Biochemist: The target is an acyl carrier protein from Phycisphaerales: MLLWGLLQGPIWLESRLARRAAGQSRLGRQCIGESRVTEQDIEAKIIDIVAEQLGADKDKISRETSFVDDLNADSLDTVELVMEFEDAFETSIPDDQAENIKTVGQAIEFIKGAQGTD

The starting design is a 93-residue minibinder: SLAELTAEFRRFYARAQERKRRDPEFKRVFEAYVDEVAAVRAQPVPPAGELRQTQRVLRITERYAREHPEYAEYFFLFFFFLAARDALARARQ

How does it sit?

Structural biologist: Every structure and outcome here is computed, with no confirmation by experiment. Binder helices 1, 2 and 4 meet a largely acidic surface. The binder's F9, F30, F78 and F81 cover a hydrophobic patch formed by target L76, V79 and M83, while its R10, K20, R41 and R85 form salt bridges around it.

Biochemist: Binder L2 rests against target E86, and binder F78 against target L76 and V79. Is the L2M, F78L mutant a weaker or stronger partner?

Structural biologist: Much weaker, the prediction suggests. No reliable pose emerges. Leucine may cover the patch less well than phenylalanine, but the two mutations cannot be separated.

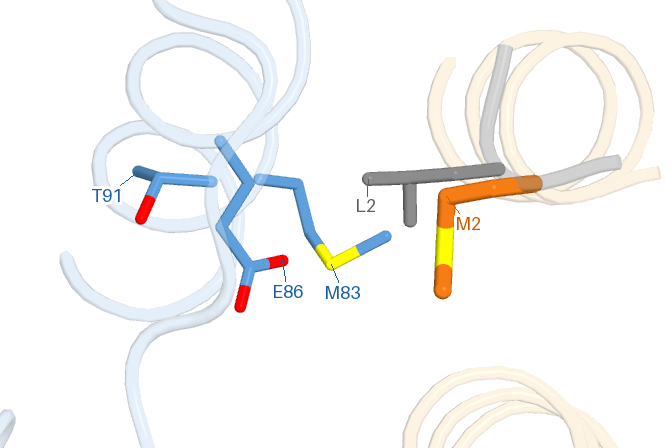
L2M overlaid on the earlier pose near target M83, E86 and T91, with the old side chain gray, the new one orange and target residues blue. These views use one predicted model apiece and draw its polar contacts as dashes; the text goes by what most predictions agree on, which may be fewer bonds.

Biochemist: Binder E31, on helix 2, lies near target D74. How should E31L rank against the start?

Structural biologist: Far above it in predicted binding, so it becomes the working design. L31 packs against target D74, and the pose shifts, costing binder Q17 its contacts with target D74 and L76. Removing repulsion between carboxylates probably outweighs those losses.

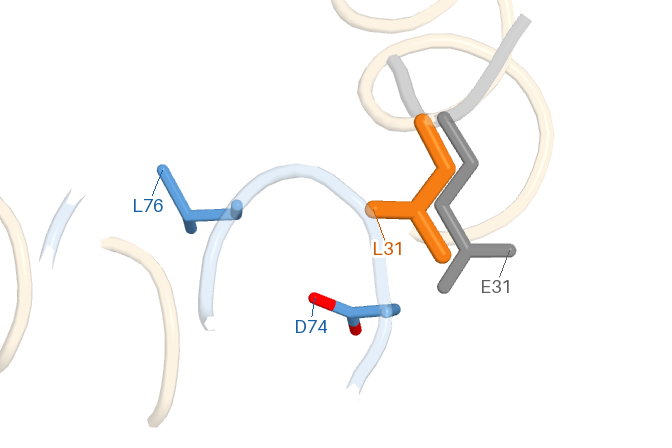
E31L beside target D74 and L76.

Biochemist: Binder A16, on helix 1, grazes target L76. How does A16Y compare with the working design?

Structural biologist: Its predicted affinity falls far short. The binder has no dependable placement, perhaps because a tyrosine ring cannot fit there.

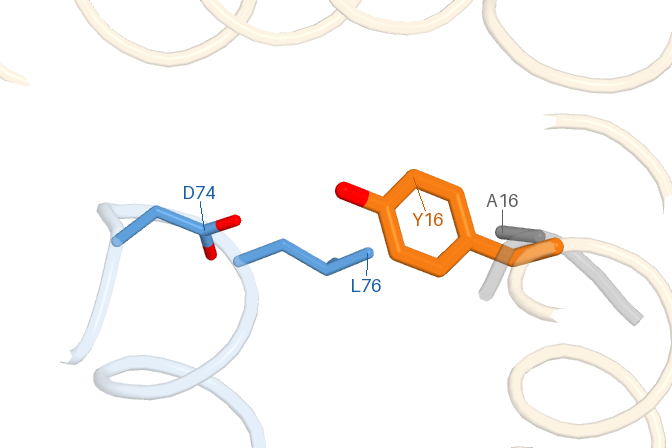
A16Y near target D74 and L76.

Biochemist: Binder R85, on helix 4, touches target M83, forms salt bridges with E86 and D95, and hydrogen-bonds to the I93 backbone. What does R85F do to binding?

Structural biologist: Negative, and strongly so in the prediction. The pose becomes uncertain. Phenylalanine offers neither charge nor hydrogen-bond donors, which this acidic site probably needs.

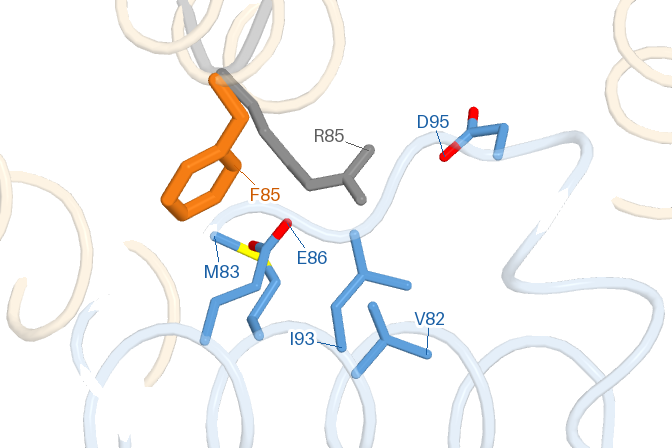
R85F among target V82, M83, E86, I93 and D95.

Biochemist: Back to binder L2, against target E86. Does L2F enhance affinity?

Structural biologist: No, predicted affinity is comparable, so leucine stays. In a shifted pose, the ring only brushes target E86 and D87, suggesting that this end of helix 1 contributes little here.

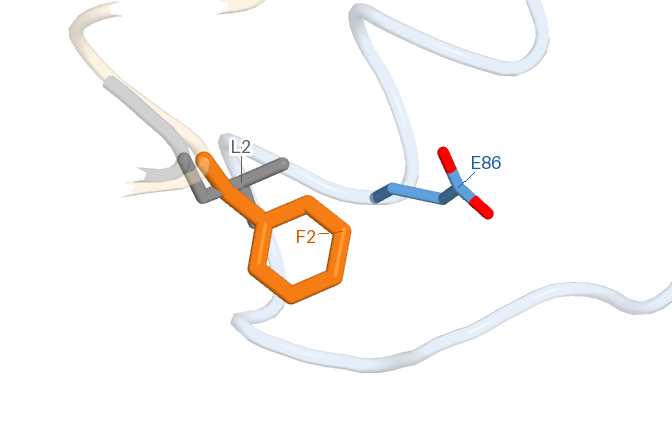
L2F beside target E86.

Biochemist: Binder R10, on helix 1, pairs with target E84, and binder F78 touches target V79. Is R10N with F78L neutral?

Structural biologist: No, it is predicted to be very detrimental, leaving no trustworthy pose. Losing the salt bridge or the ring could explain it. F78L appears in an earlier poor mutant too, but never alone.

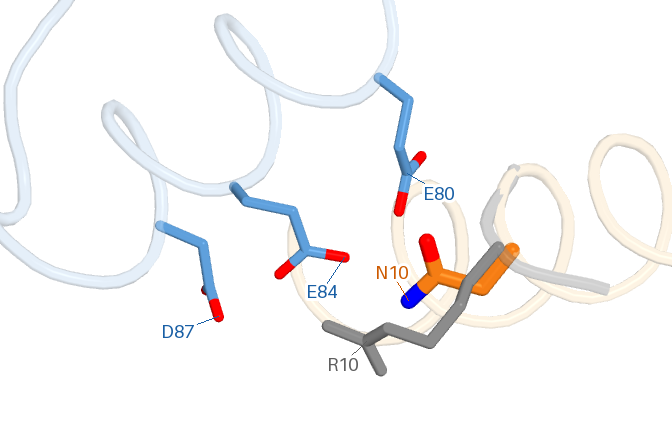
R10N near target E80, E84 and D87.

Biochemist: R10N with R85N replaces the binder arginines that pair with target E84, E86 and D95. Weaker or stronger?

Structural biologist: Far weaker, as modelled, and the binder finds no settled position. Short, neutral asparagines presumably cannot replace those salt bridges, though each mutation's share is unknown.

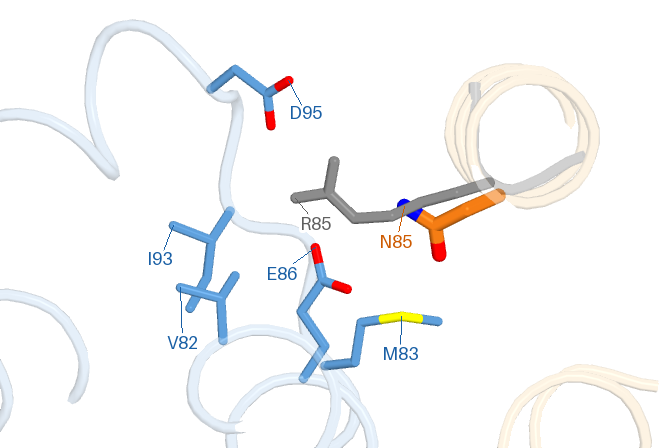
R85N among target V82, M83, E86, I93 and D95.

Biochemist: Binder A38, on helix 2, has no consistent partner, while R10 reaches target E84. Where does R10D with A38D rank?

Structural biologist: Far below the working design in predicted binding. There is no convincing pose to inspect, but either new carboxylate could be repelled by this acidic face.

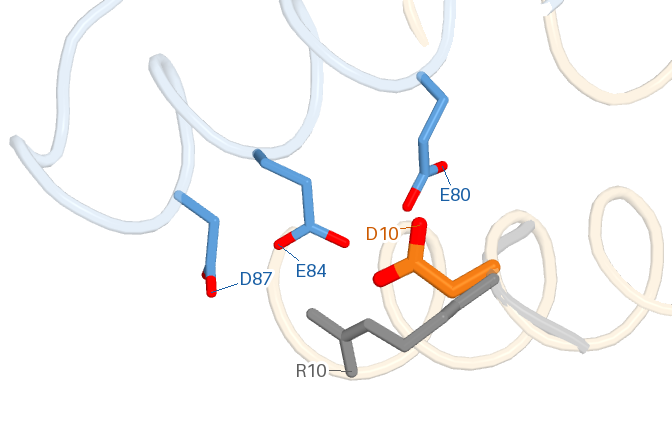
R10D near target E80, E84 and D87.

Biochemist: Binder R41, on helix 2, forms a salt bridge with target D95. How does R41K compare?

Structural biologist: It closely matches the working design's computed affinity and is not kept. Lysine preserves the bridge, while a shift brings binder D86 near target D95. Either positive side chain seems adequate.

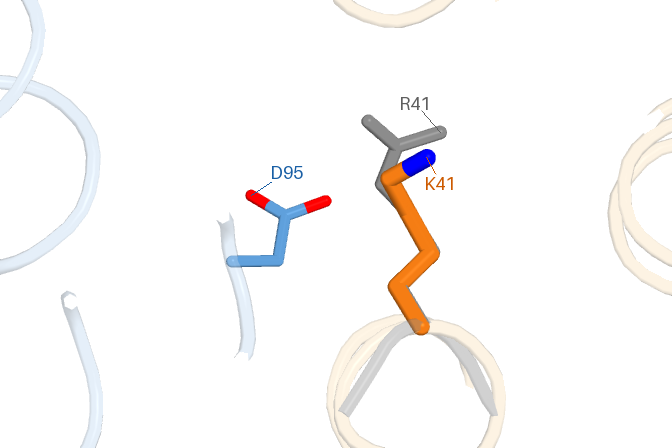
R41K beside target D95.

Biochemist: Binder T6, on helix 1, lies against target D87. What is the effect of T6W?

Structural biologist: Neutral, by prediction, so threonine stays. Tryptophan adds contact with target M83. As the pose adjusts, binder Q17 regains target L76 but binder L2 leaves target E86, so gains and losses may cancel.

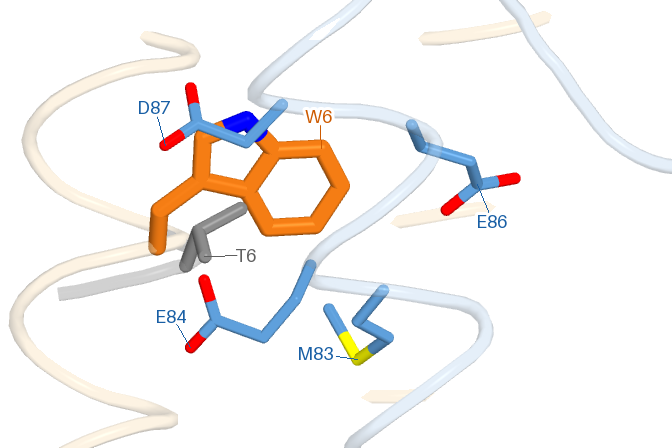
T6W near target M83, E84, E86 and D87.

Biochemist: Binder Y13, on helix 1, touches target L76 and E80 and hydrogen-bonds to D77. Does Y13F enhance affinity?

Structural biologist: Yes, greatly in the prediction, and it joins the working design. The hydrogen bond goes, but the ring now meets target L76, V79, E80 and M83. Without its hydroxyl, it probably settles more easily into the hydrophobic patch. The pose shifts too, with binder Q17 and K20 gaining contacts while L2 and F9 lose some.

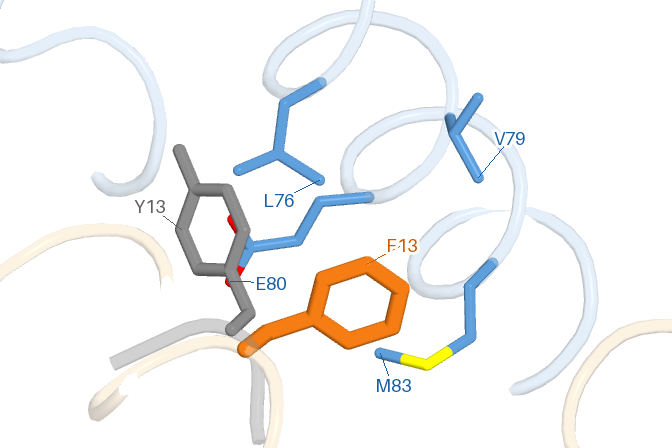
Y13F among target L76, V79, E80 and M83.

Biochemist: Binder F30, on helix 2, covers target L76. Is F30D a neutral change?

Structural biologist: No, it is highly detrimental to modelled binding, with no clear docking position. Aspartate likely strips cover from that leucine while adding negative charge near target D74.

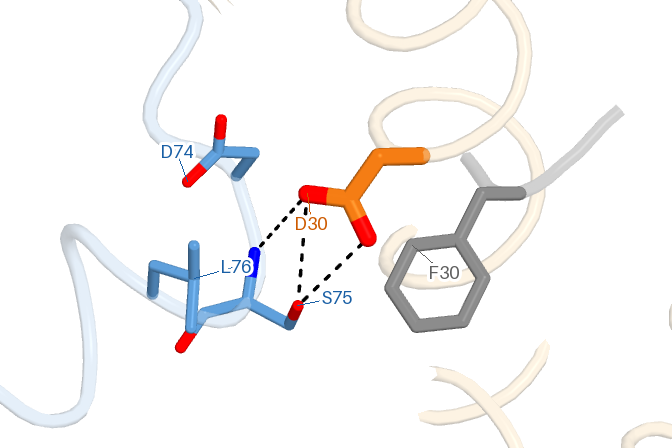
F30D near target D74, S75 and L76.

Biochemist: Binder D35, also on helix 2, hydrogen-bonds to target S75. Is D35T weaker or stronger?

Structural biologist: Apparently neither, going by the prediction, so aspartate stays. Threonine keeps the bond, and a shift lets the binder's L31 backbone bond to the same serine. Hydrogen bonding may matter more than charge here.

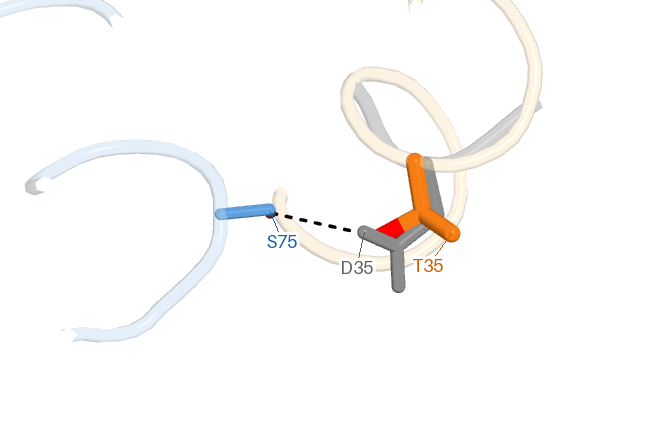
D35T beside target S75.

Biochemist: Binder F79, on helix 4, makes no lasting target contact. How should F79Y rank?

Structural biologist: Level with the working design in predicted binding, and it is not adopted. Tyrosine finds no regular partner either, which probably explains the indifference.

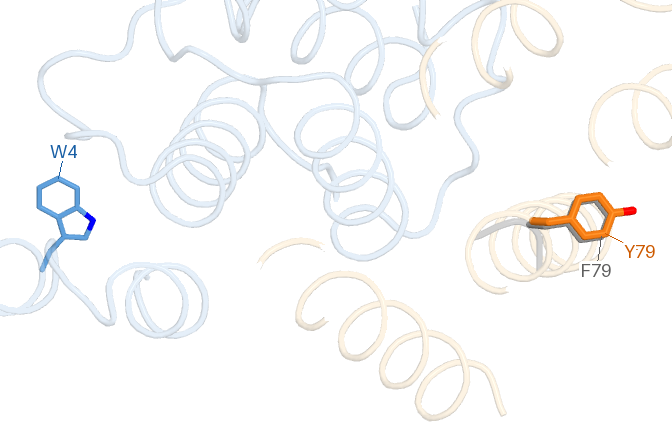
F79Y with target W4.

Biochemist: Binder Q17 touches target L76 and hydrogen-bonds to D77 and E80. Binder F81 covers target V79 and M83. How does Q17N with F81N compare?

Structural biologist: It falls far short in expected affinity. N17 keeps only the bond to target E80, N81 disengages, and binder K20, L31 and P44 lose packing as the pose moves. Shorter reach and lost hydrophobic cover could both contribute.

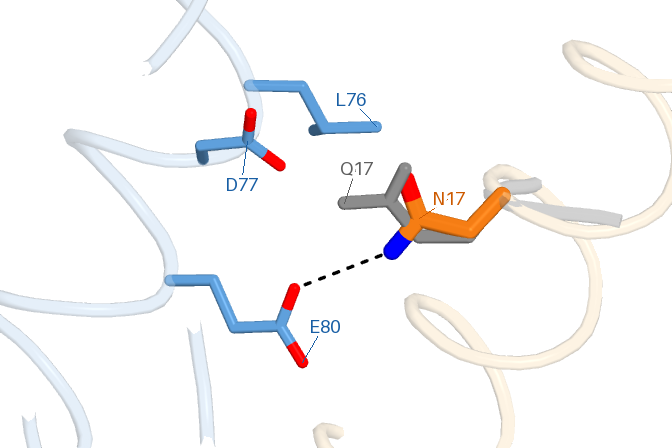
Q17N near target L76, D77 and E80.

Biochemist: Binder S1 has no stable target contact, and A42, on helix 2, skims target D95, D96 and E99. The effect of S1V with A42H?

Structural biologist: Negative, by a large computed margin. V1 stays unengaged, while H42, in a shifted pose, presses against target D95 and E99 and hydrogen-bonds to the latter. These contacts do not explain the loss.

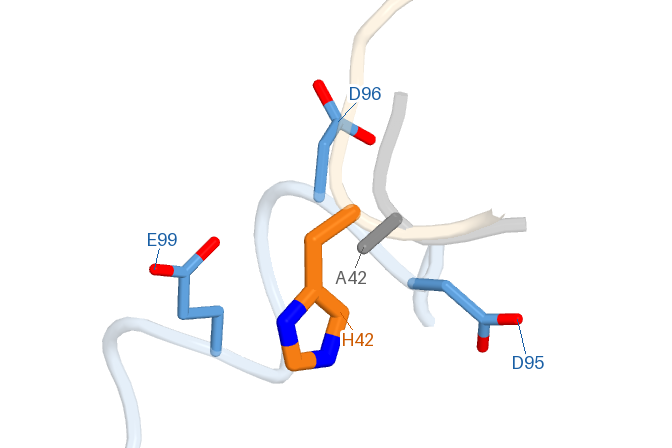
A42H near target D95, D96 and E99.

Biochemist: On binder helix 4, A84 has no persistent partner and A89 just reaches target S92. Does A84S with A89E enhance affinity?

Structural biologist: No, predicted affinity is diminished. E89 only brushes target S92 and P94, and the shifted binder loses packing from R85 to target E86 and from R92 to target T91. The added negative charge may be unwelcome, though the serine could also matter.

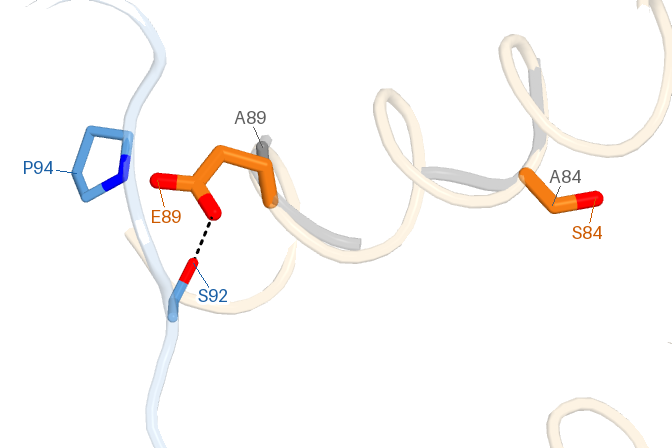
A89E and A84S with target S92 and P94.

Biochemist: Binder F9, on helix 1, rests on target M83, and binder A38 still lacks a partner. Is F9R with A38M neutral?

Structural biologist: No, it is predicted to be beneficial, and both mutations enter the working design. R9 keeps target M83 and adds salt bridges to E84 and D87, while binder M38 reaches target V79 and D95. The pose shifts, bringing binder F76 and F80 onto target L3 and L6 as binder F81 leaves the patch. Charge pairing, gap filling or both could be responsible.

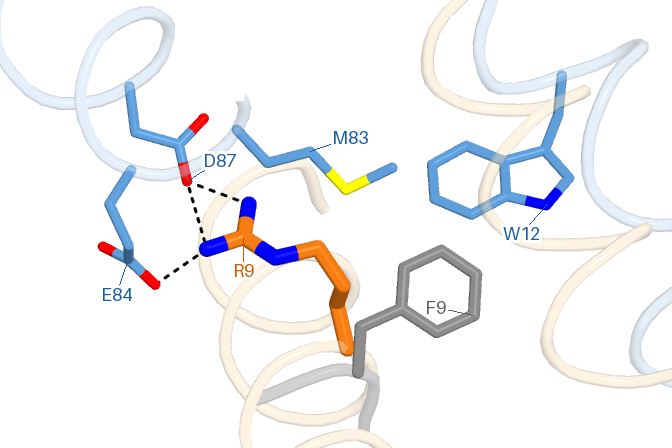
F9R near target W12, M83, E84 and D87.

Biochemist: Binder Q43, in a loop, lightly touches target D96. Is Q43E a weaker or stronger partner?

Structural biologist: Neither, it appears from the prediction, so glutamine stays. E43 holds no regular contact, perhaps keeping its charge out of the way. Binder F76 and F80 lose their contacts as the pose moves, suggesting that those add little.

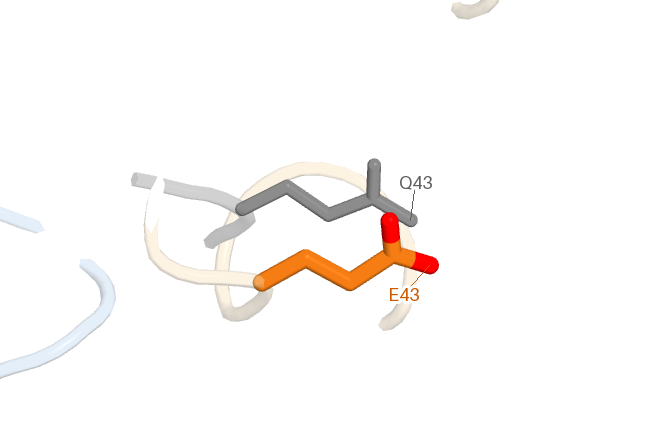
Q43E, with no target residue close enough to be drawn.

Biochemist: Which design comes out best, and what does this target want?

Structural biologist: The best carries E31L, Y13F, F9R and A38M, and its predicted binding is far better than the start's, with a confidently modelled interface. Its sequence is: SLAELTAERRRFFARAQERKRRDPEFKRVFLAYVDEVMAVRAQPVPPAGELRQTQRVLRITERYAREHPEYAEYFFLFFFFLAARDALARARQ

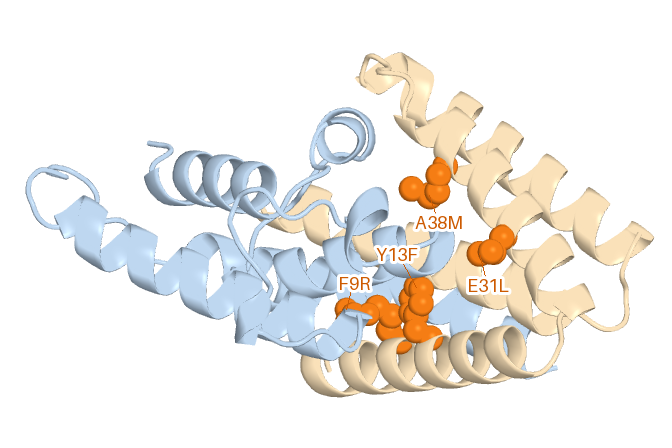
The final complex, with the target pale blue, the binder pale orange and side chains that differ from the start as orange spheres.

Structural biologist: The predictions favor hydrophobic cover over target L76, V79 and M83, supplied by binder F13, F30, L31, M38 and F78. The clearest single gains come from phenylalanine instead of tyrosine at binder position 13 and leucine instead of glutamate at 31.

Around that core, they favor long, positive side chains facing the target's acids. Binder R85 has the most direct support, while R9 and R10 are judged only through paired mutations, and position 41 accepts arginine or lysine. Binder Q17 and either aspartate or threonine at 35 supply hydrogen bonds.

They argue against carboxylates at binder positions 30 and 31, a bulky ring at 16, and removing the arginine at 85. Extra contacts alone, as with binder W6 or H42, do not ensure better predicted binding.